Engineer: A tyrosine sits beside a phenylalanine on a helix of our target, the gammaproteobacterial ribosomal silencing factor RsfS.

The target sequence is: MSDITTLTSAVSPLAATQLSTEQLRDLVIDAMEDLKAQDISVLDVRAISDVTDIMIIASGASNRQVAAIANNVVEKAKAQGQQPVGTEGENNSEWVLVDLGDVIAHVMQPEVRAFYQLEKLWETAPEQVVNELASR

The starting 88-residue minibinder is: RERRRQILIKYMNLMILIFVNAAIFLGLSEEQIAELLEEMLEEKEEGLELEEELEGVEEEEAEEALSNFLENFIEKFRGRIEYLAANQ

Computed backbone of the complex, before any changes:
């Protein structure tokens, strides 16, 4: 029937880039666990930046594992109708970023992760520092 | 094309925040962080100019060029921060 079928296209979880932030979060976590990512950390970064809502950081022991985990995140998102906004770092695979819009996944080797310490973004308040130093 | 430019801005701004966070945690001085930020903002401008120069280039080639630019940006400033931290 045309009207009901037409209306359901807007609410179908299969249709869409319409996965909720929480559904994306859970999807990314599951994809990382599938390939034994270590130290999965979920950060709500809405108070820190307008870039995204949630960052998920996980470690792979080698660049091959990092690349595989990141690829699984991409493929699982596509399977649910979520086209990634972009990916970066695949060539080197020390740190791969997967941008799903409301959720950005960071898959990193442990030494790179320890250097950048993304989990501490709210402790350092870097956006405030940037705004003060770039003021004008 | 507009999406491509907006995505570049998004990732450059994200990387700048991440690098400033790392610099703060590593104990760089406010002056060192300000110089680092100025350098990163100048490189961001170069990235935007590159994106404009890619008008009319095939989408896949343009995306590769911008991805390479972003990777080079990351490597450059990771190295800058490591150097500054080791010499304080």
């Amino acid at each position: 029937m045309s009207d009901i079928t037409t209306l359901t296209s807007a609410v179908s979880p299969l249709a869409a880039t319409q996965l909720s932030t929480e559904q994306l979060r859970d999807l990314v976590i599951d994809a990382m666990e599938d390939l034994k990512a270590q130290d999965i950390s979920v950060l709500d970064v809405r108070a820190i930046s307008d870039v995204t809502d949630i960052m998920i950081i996980a470690s792979g022991a080698s660049n091959r594992q990092v690349a595989a985990i990141a690829n699984n995140v991409v493929e699982k998102a596509k399977a649910q109708g979520q086209q990634p906004v972009g990916t970066e770092g695949e060539n080197n695979s020390e740190w791969v970023l997967v941008d799903l819009g409301d959720v950005i996944a960071h898959v990193m080797q442990p030494e790179v992760r320890a250097f950048y310490q993304l989990e501490k973004l709210w402790e350092t308040a870097p956006e405030q520092v940037v705004n003060e130093l770039a003021s004008r | 094309r507009e999406r491509r430019r907006q995505i570049l801005i998004k990732y450059m701004n994200l990387m700048i925040l991440i690098f400033v966070n790392a610099a703060i945690f590593l104990g760089l001085s406010e002056e060192q962080i300000a110089e680092l930020l100025e350098e990163m903002l100048e490189e961001k401008e170069e990235g935007l100019e590159l994106e404009e120069e890619l008008e009319g280039v095939e989408e896949e080639e343009a995306e590769e060029a911008l991805s390479n630019f972003l990777e080079n940006f990351i490597e450059k400033f990771r190295g800058r921060i490591e150097y500054l931290a080791a010499n304080q």

Analyst: That is target Tyr116. The binder's helix 1 runs across it and the neighbouring strands, helix 2 meets target Val130 and Leu133, and helix 3 reaches target Glu88 and Phe115. Every structure and outcome here is computed, not measured. Each step modifies the parent sequence, meaning the best binder so far.

Engineer: Which way does binding move with Lys10Met+Leu37Val?

Analyst: Sharply downward, by prediction. Binder Lys10 normally touches target Val51 and forms a salt bridge with target Asp99, while binder Leu37 covers target Val130 and Leu133. The variant cannot be placed reliably, and this step cannot separate the substitutions.

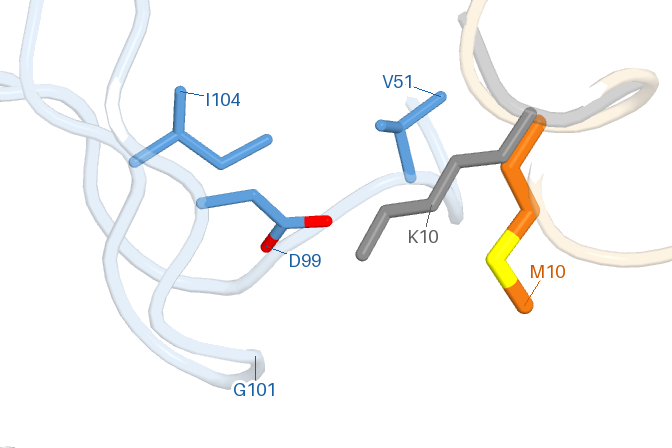
Lys10Met overlaid on the parent pose near target Val51 and Asp99, with the old side chain gray, the new orange and target residues blue. The close-ups each come from a single predicted structure, whose polar contacts are dashed; the description keeps to bonds found in a majority of the models.

Engineer: Does Leu37Lys make the binder less sticky?

Analyst: Yes, far less sticky in the model, with no dependable binding arrangement. A charged amine probably suits the hydrophobic surface of target Val130 and Leu133 much less than leucine does.

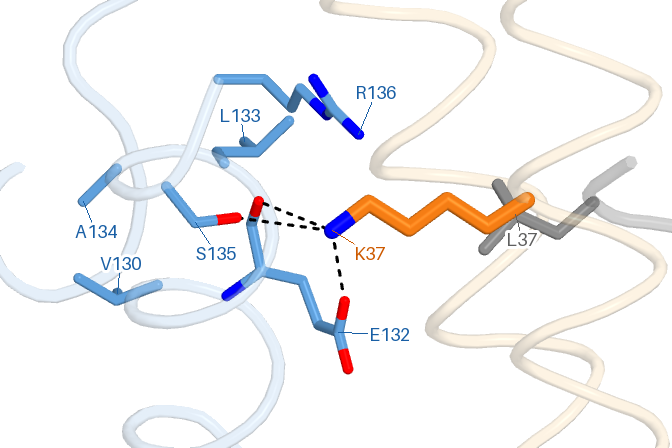
Leu37Lys near target Val130 and Leu133.

Engineer: Does Leu70Ala+Arg78Val bind better?

Analyst: No, predicted binding is far worse, and its geometry is uncertain. On helix 3, Leu70 rests against target Glu88, while Arg78 pairs with target Glu94 and leans on target Tyr116. Both side chains shrink and a charge disappears, so either substitution could be responsible.

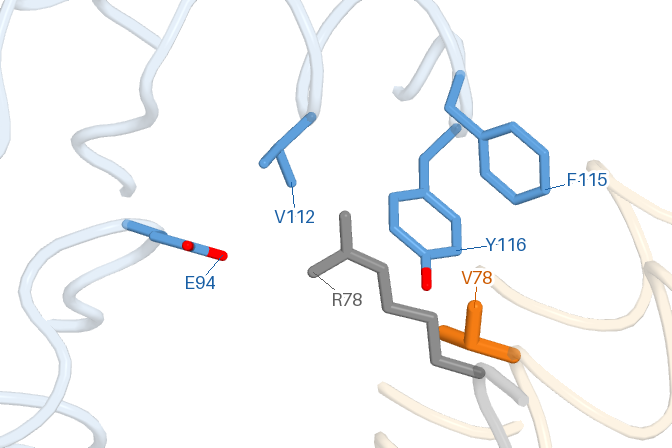
Arg78Val near target Glu94 and Tyr116.

Engineer: What direction does Leu37Val take alone?

Analyst: No real change is predicted. Valine keeps target Leu133 but loses target Val130, so a smaller hydrophobic residue seems tolerable. That implicates Lys10Met, alone or in combination, in the first step's decline.

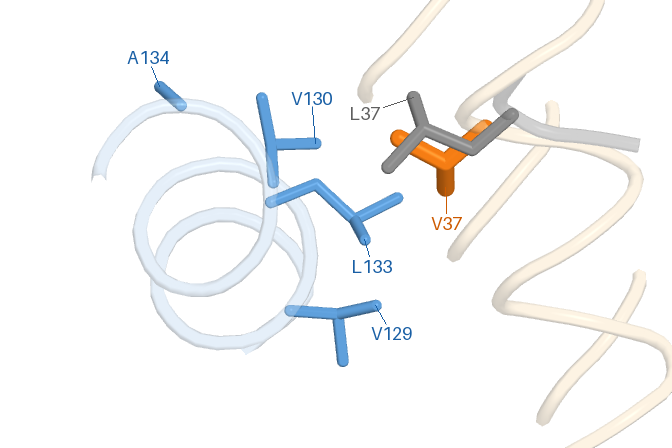
Leu37Val near target Val130 and Leu133.

Engineer: Is Ser67Asp less sticky?

Analyst: No, it is modelled as stickier and becomes the parent sequence. The local contacts don't explain this: a hydrogen bond to target Glu88 gives way to adjacent negative charges. Further along helix 3, however, Glu82 gains a hydrogen bond to target Tyr116 and Ala85 meets target Phe115, which may compensate.

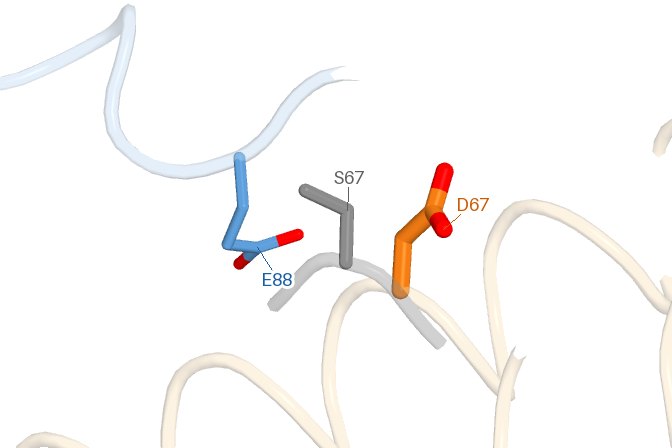
Ser67Asp beside target Glu88.

Engineer: Does Arg78Leu+Ile81Met improve binding?

Analyst: No, computed binding is worse. Leucine still touches target Tyr116 but loses arginine's hydrogen bond to it and the salt bridge with target Glu94. Methionine keeps target Phe115 and adds Tyr116, while binder Glu82 lets go of both. The added nonpolar contact may not repay those losses.

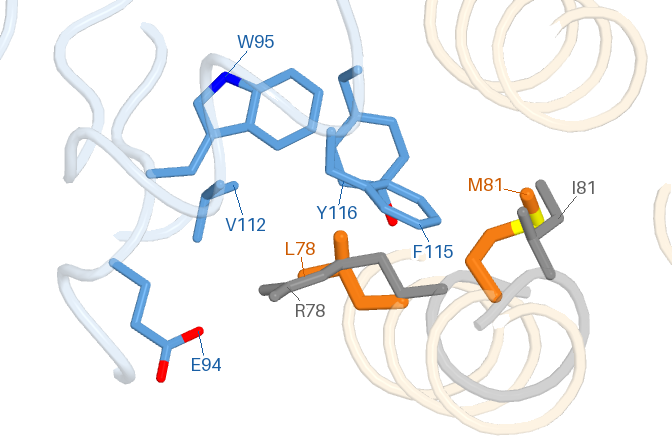
Arg78Leu+Ile81Met near target Glu94, Phe115 and Tyr116.

Engineer: Which way does Leu17Gln+Leu70His go?

Analyst: Steeply downward in predicted binding. Binder position 17 still meets target Pro126 and Glu127, and position 70 still meets target Glu88, but contacts elsewhere with target Phe115, Tyr116 and Leu133 drop away. Polar replacements may fit less snugly than the leucines, though neither is isolated.

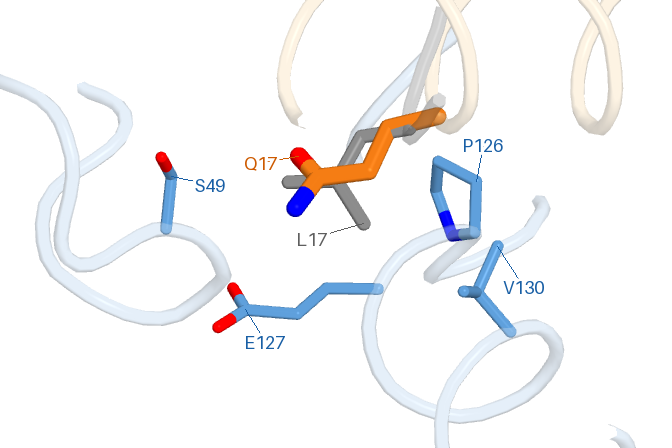
Leu17Gln near target Pro126 and Glu127.

Engineer: Does Tyr11Phe+Ile18Met reduce stickiness?

Analyst: Yes, greatly, according to the prediction. Without its hydroxyl, binder residue 11 loses the hydrogen bond to target Asp99 and lies against target Glu88 and Leu97. Methionine retains target Trp95 and Leu118 and adds His106 and Tyr116. The missing bond or methionine's flexibility could be the cost.

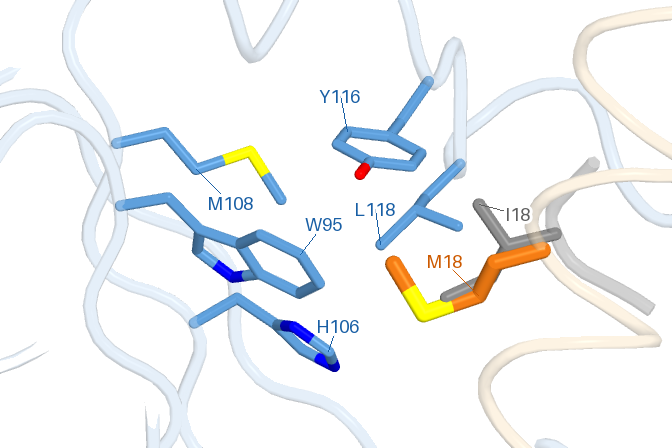
Ile18Met near target Trp95, His106, Tyr116 and Leu118.

Engineer: Is binding better with Leu14Lys+Ile81Phe?

Analyst: No, it is expected to be far worse, and no trustworthy complex emerges. In the parent sequence, Leu14 touches target Val51 and Ile81 touches target Phe115. Burying a charge or crowding in a ring could each disturb the fit.

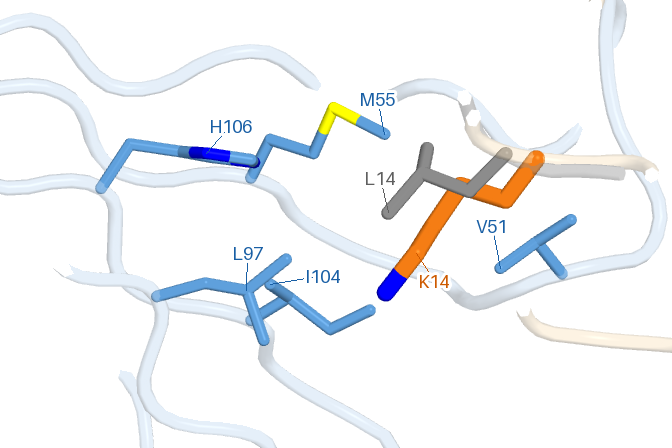
Leu14Lys overlaid on the parent pose near target Val51, Met55 and Leu97.

Engineer: Where does Leu26His+Asp67Ser send binding?

Analyst: Upward in the model, giving a new parent sequence. Histidine keeps leucine's contact with target Phe115 and adds a hydrogen bond to its backbone. Serine only grazes target Glu88 but removes the like charge. This design differs from the start solely by Leu26His and outranks it, so histidine earns credit.

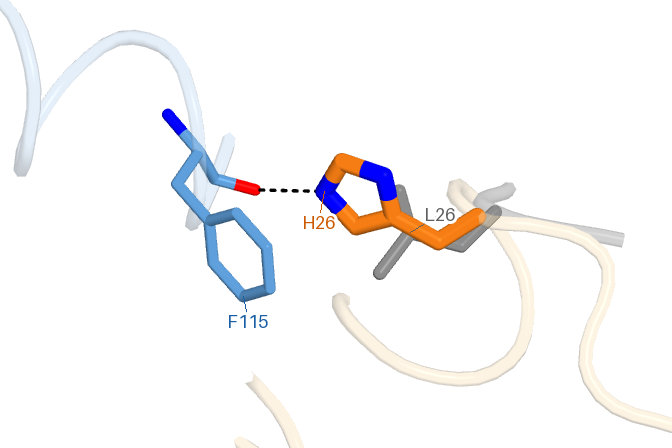
Leu26His beside target Phe115.

Engineer: Is Glu75Asp less sticky?

Analyst: No, about equally sticky by prediction. Neither acid makes lasting contact with the target from this helix 3 position, so shortening it probably matters little.

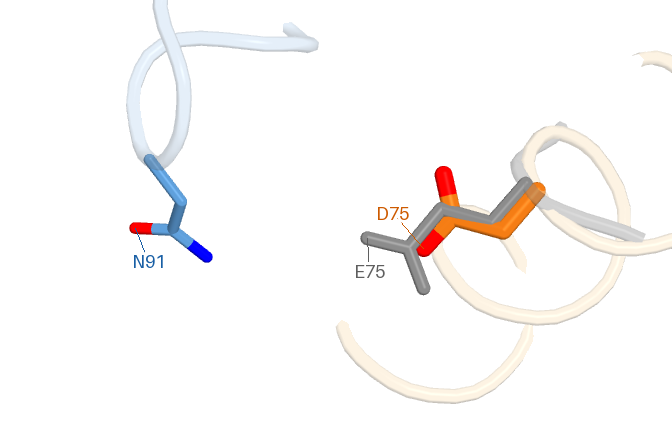
Glu75Asp near target Asn91.

Engineer: Does Phe25Gln bind better?

Analyst: No, computed binding stays about the same. Glutamine lies against target Gln117 and Lys120 as phenylalanine does, suggesting helix 1 needs no ring here. Binder Arg78 loses target Glu94 and Tyr116 without evident cost.

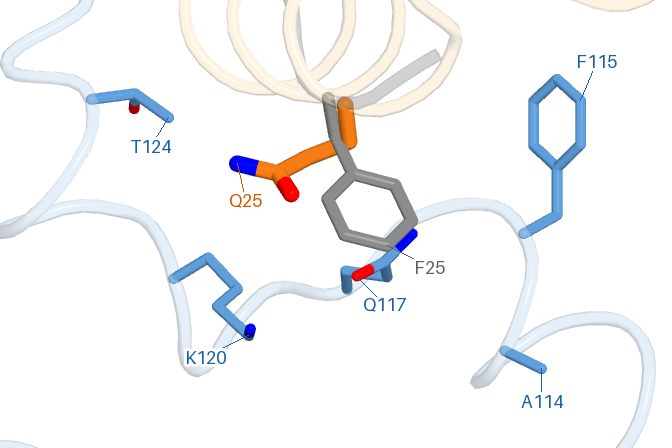
Phe25Gln near target Gln117 and Lys120.

Engineer: What is the direction for Asn21Leu?

Analyst: Downward, with a large predicted loss. From helix 1, Asn21 hydrogen-bonds to target Thr124 and the backbone of target Tyr116 and Gln117. Leucine touches target Leu121, Ala125 and Val129 but cannot make those bonds, probably leaving polar groups unpartnered. Binder Leu17 and Val20 also slip off target Pro126.

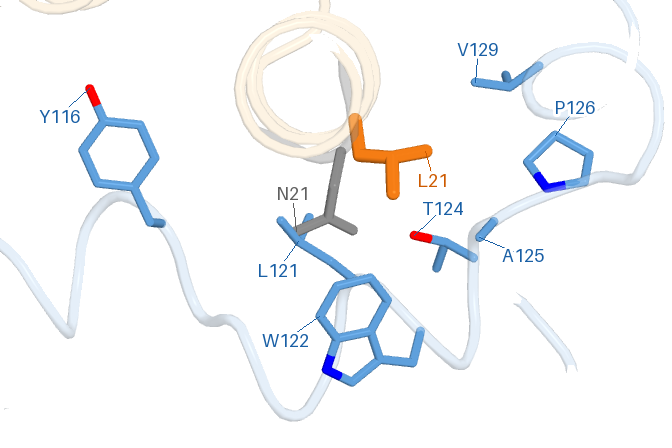
Asn21Leu near target Tyr116, Leu121 and Thr124.

Engineer: Does Phe25Arg make it less sticky?

Analyst: Yes, less sticky in the model. Arginine preserves contact with target Gln117 and Lys120 but brings positive charge close to that lysine. Since neutral glutamine is tolerated, repulsion is a plausible cause.

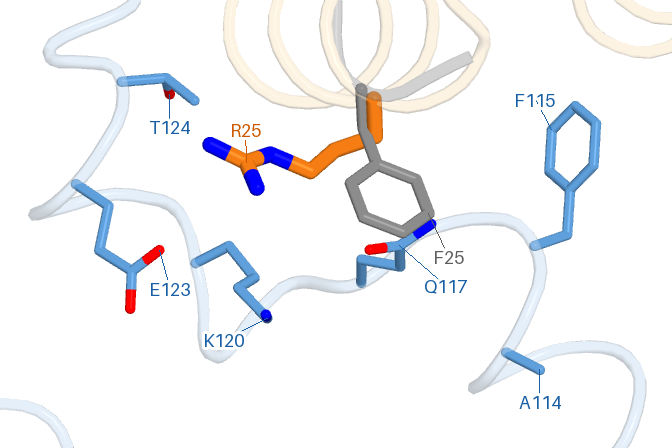
Phe25Arg near target Gln117 and Lys120.

Engineer: Does His26Arg improve binding?

Analyst: No, it is predicted to bind worse. Arginine still rests on target Phe115 but lacks the backbone hydrogen bond. Leucine lacks it too, which suggests that this bond is histidine's advantage.

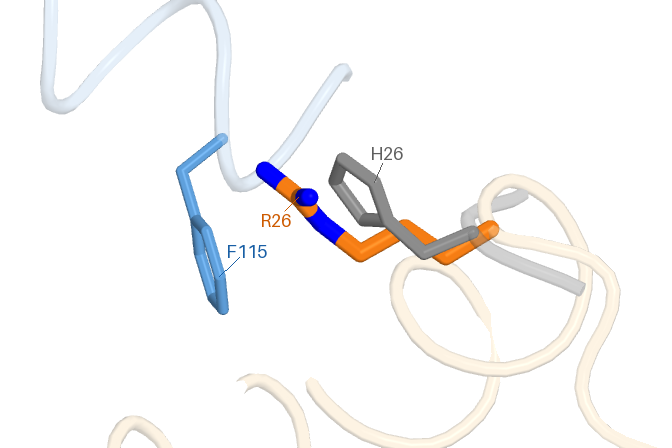
His26Arg beside target Phe115.

Engineer: Which way does Leu17Met move things?

Analyst: Neither way appreciably, in computed binding. Methionine covers target Pro126 and Glu127 just as leucine does, so a similarly sized hydrophobic residue appears sufficient.

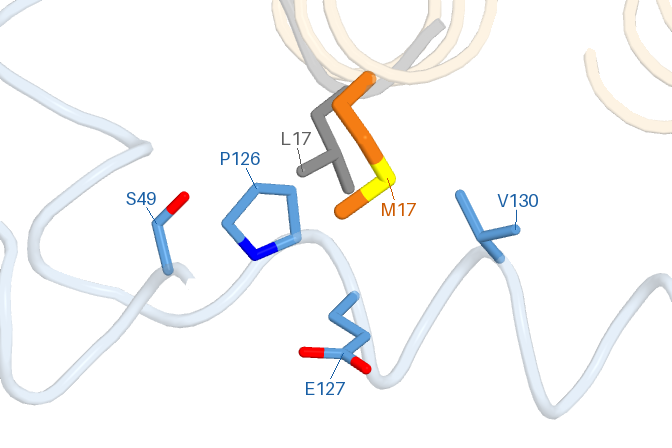
Leu17Met near target Pro126 and Glu127.

Engineer: Is Phe19His less sticky?

Analyst: No, it is predicted to be stickier and becomes the parent sequence. Histidine keeps a ring against target Tyr116 and adds a hydrogen bond to it, probably the source of the gain. Binder Asn68 also bonds to target Asn91, although binder Arg78 loses its salt bridge.

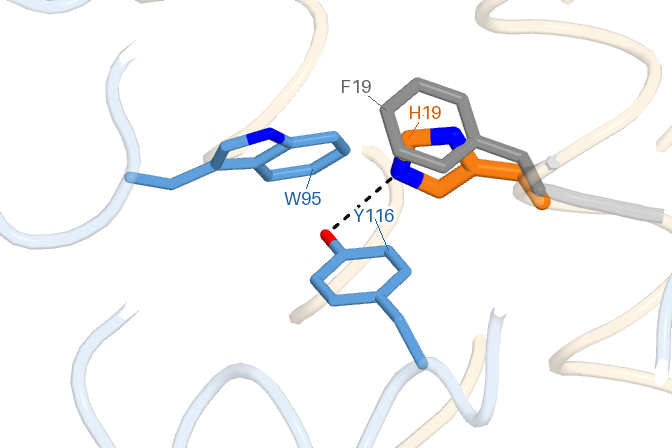
Phe19His near target Trp95 and Tyr116.

Engineer: Does Ala34Phe+Leu37Phe bind better?

Analyst: No, modelled binding is about level. Both helix 2 positions keep their contacts around target Leu133, with Phe34 also reaching target Arg136 and Phe37 reaching target Ala134. The extra bulk brings no evident benefit.

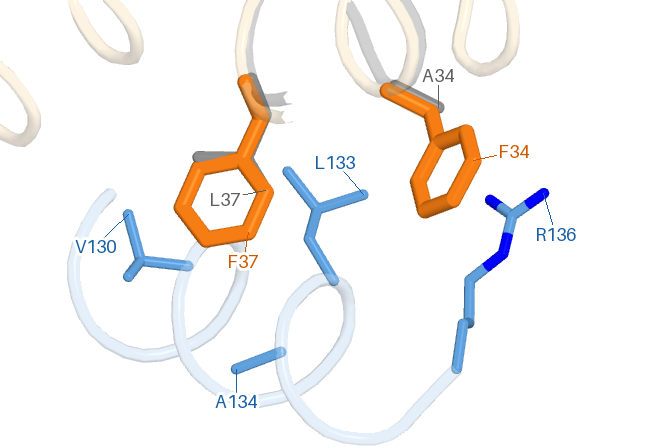
Ala34Phe+Leu37Phe near target Val130, Leu133, Ala134 and Arg136.

Engineer: In which direction does Ile7Arg shift binding?

Analyst: No clear shift is predicted. Arginine takes over isoleucine's contact with target Val85, perhaps through the nonpolar stretch of its side chain.

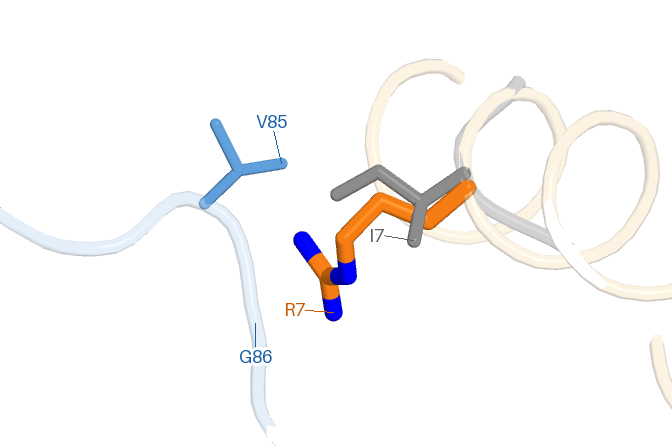
Ile7Arg near target Val85 and Gly86.

Engineer: Which design is best overall?

Analyst: The one carrying Phe19His+Leu26His, with serine restored at binder position 67. It ranks far above the start, and its interface is predicted with confidence.

Its sequence is: RERRRQILIKYMNLMILIHVNAAIFHGLSEEQIAELLEEMLEEKEEGLELEEELEGVEEEEAEEALSNFLENFIEKFRGRIEYLAANQ

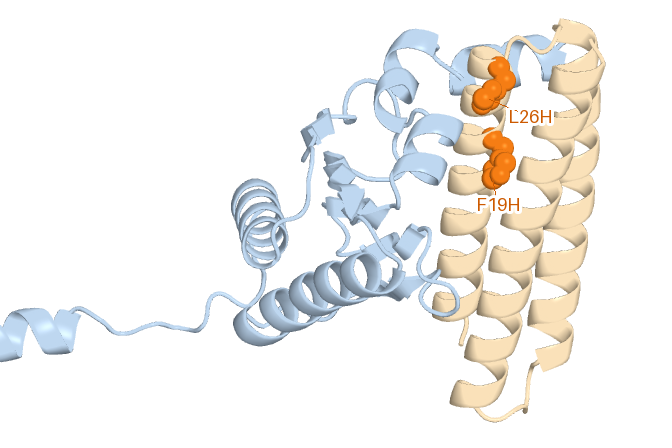
The whole final complex, with the target pale blue, the binder pale orange and binder His19 and His26 as orange spheres.

Engineer: So what does this target want from a binder?

Analyst: The predictions favor a helix 1 that combines hydrophobic packing with well-placed hydrogen bonds. Binder Asn21 supplies a small amide for the target backbone and target Thr124, while histidines at binder positions 19 and 26 both pack and bond at target Tyr116 and Phe115. Paired substitutions suggest, less firmly, keeping binder Lys10 and Tyr11 opposite target Asp99, along with binder Arg78 and the aliphatic residues at positions 14, 17, 18, 70 and 81.

Binder position 37 seems to need hydrophobic character more than a particular size, while positions 7 and 75 tolerate the changes tried and position 25 accepts neutral glutamine. The predictions disfavor lysine at 37, arginine at 25 or 26, and trading the hydrogen bonds of Asn21 for nonpolar contact.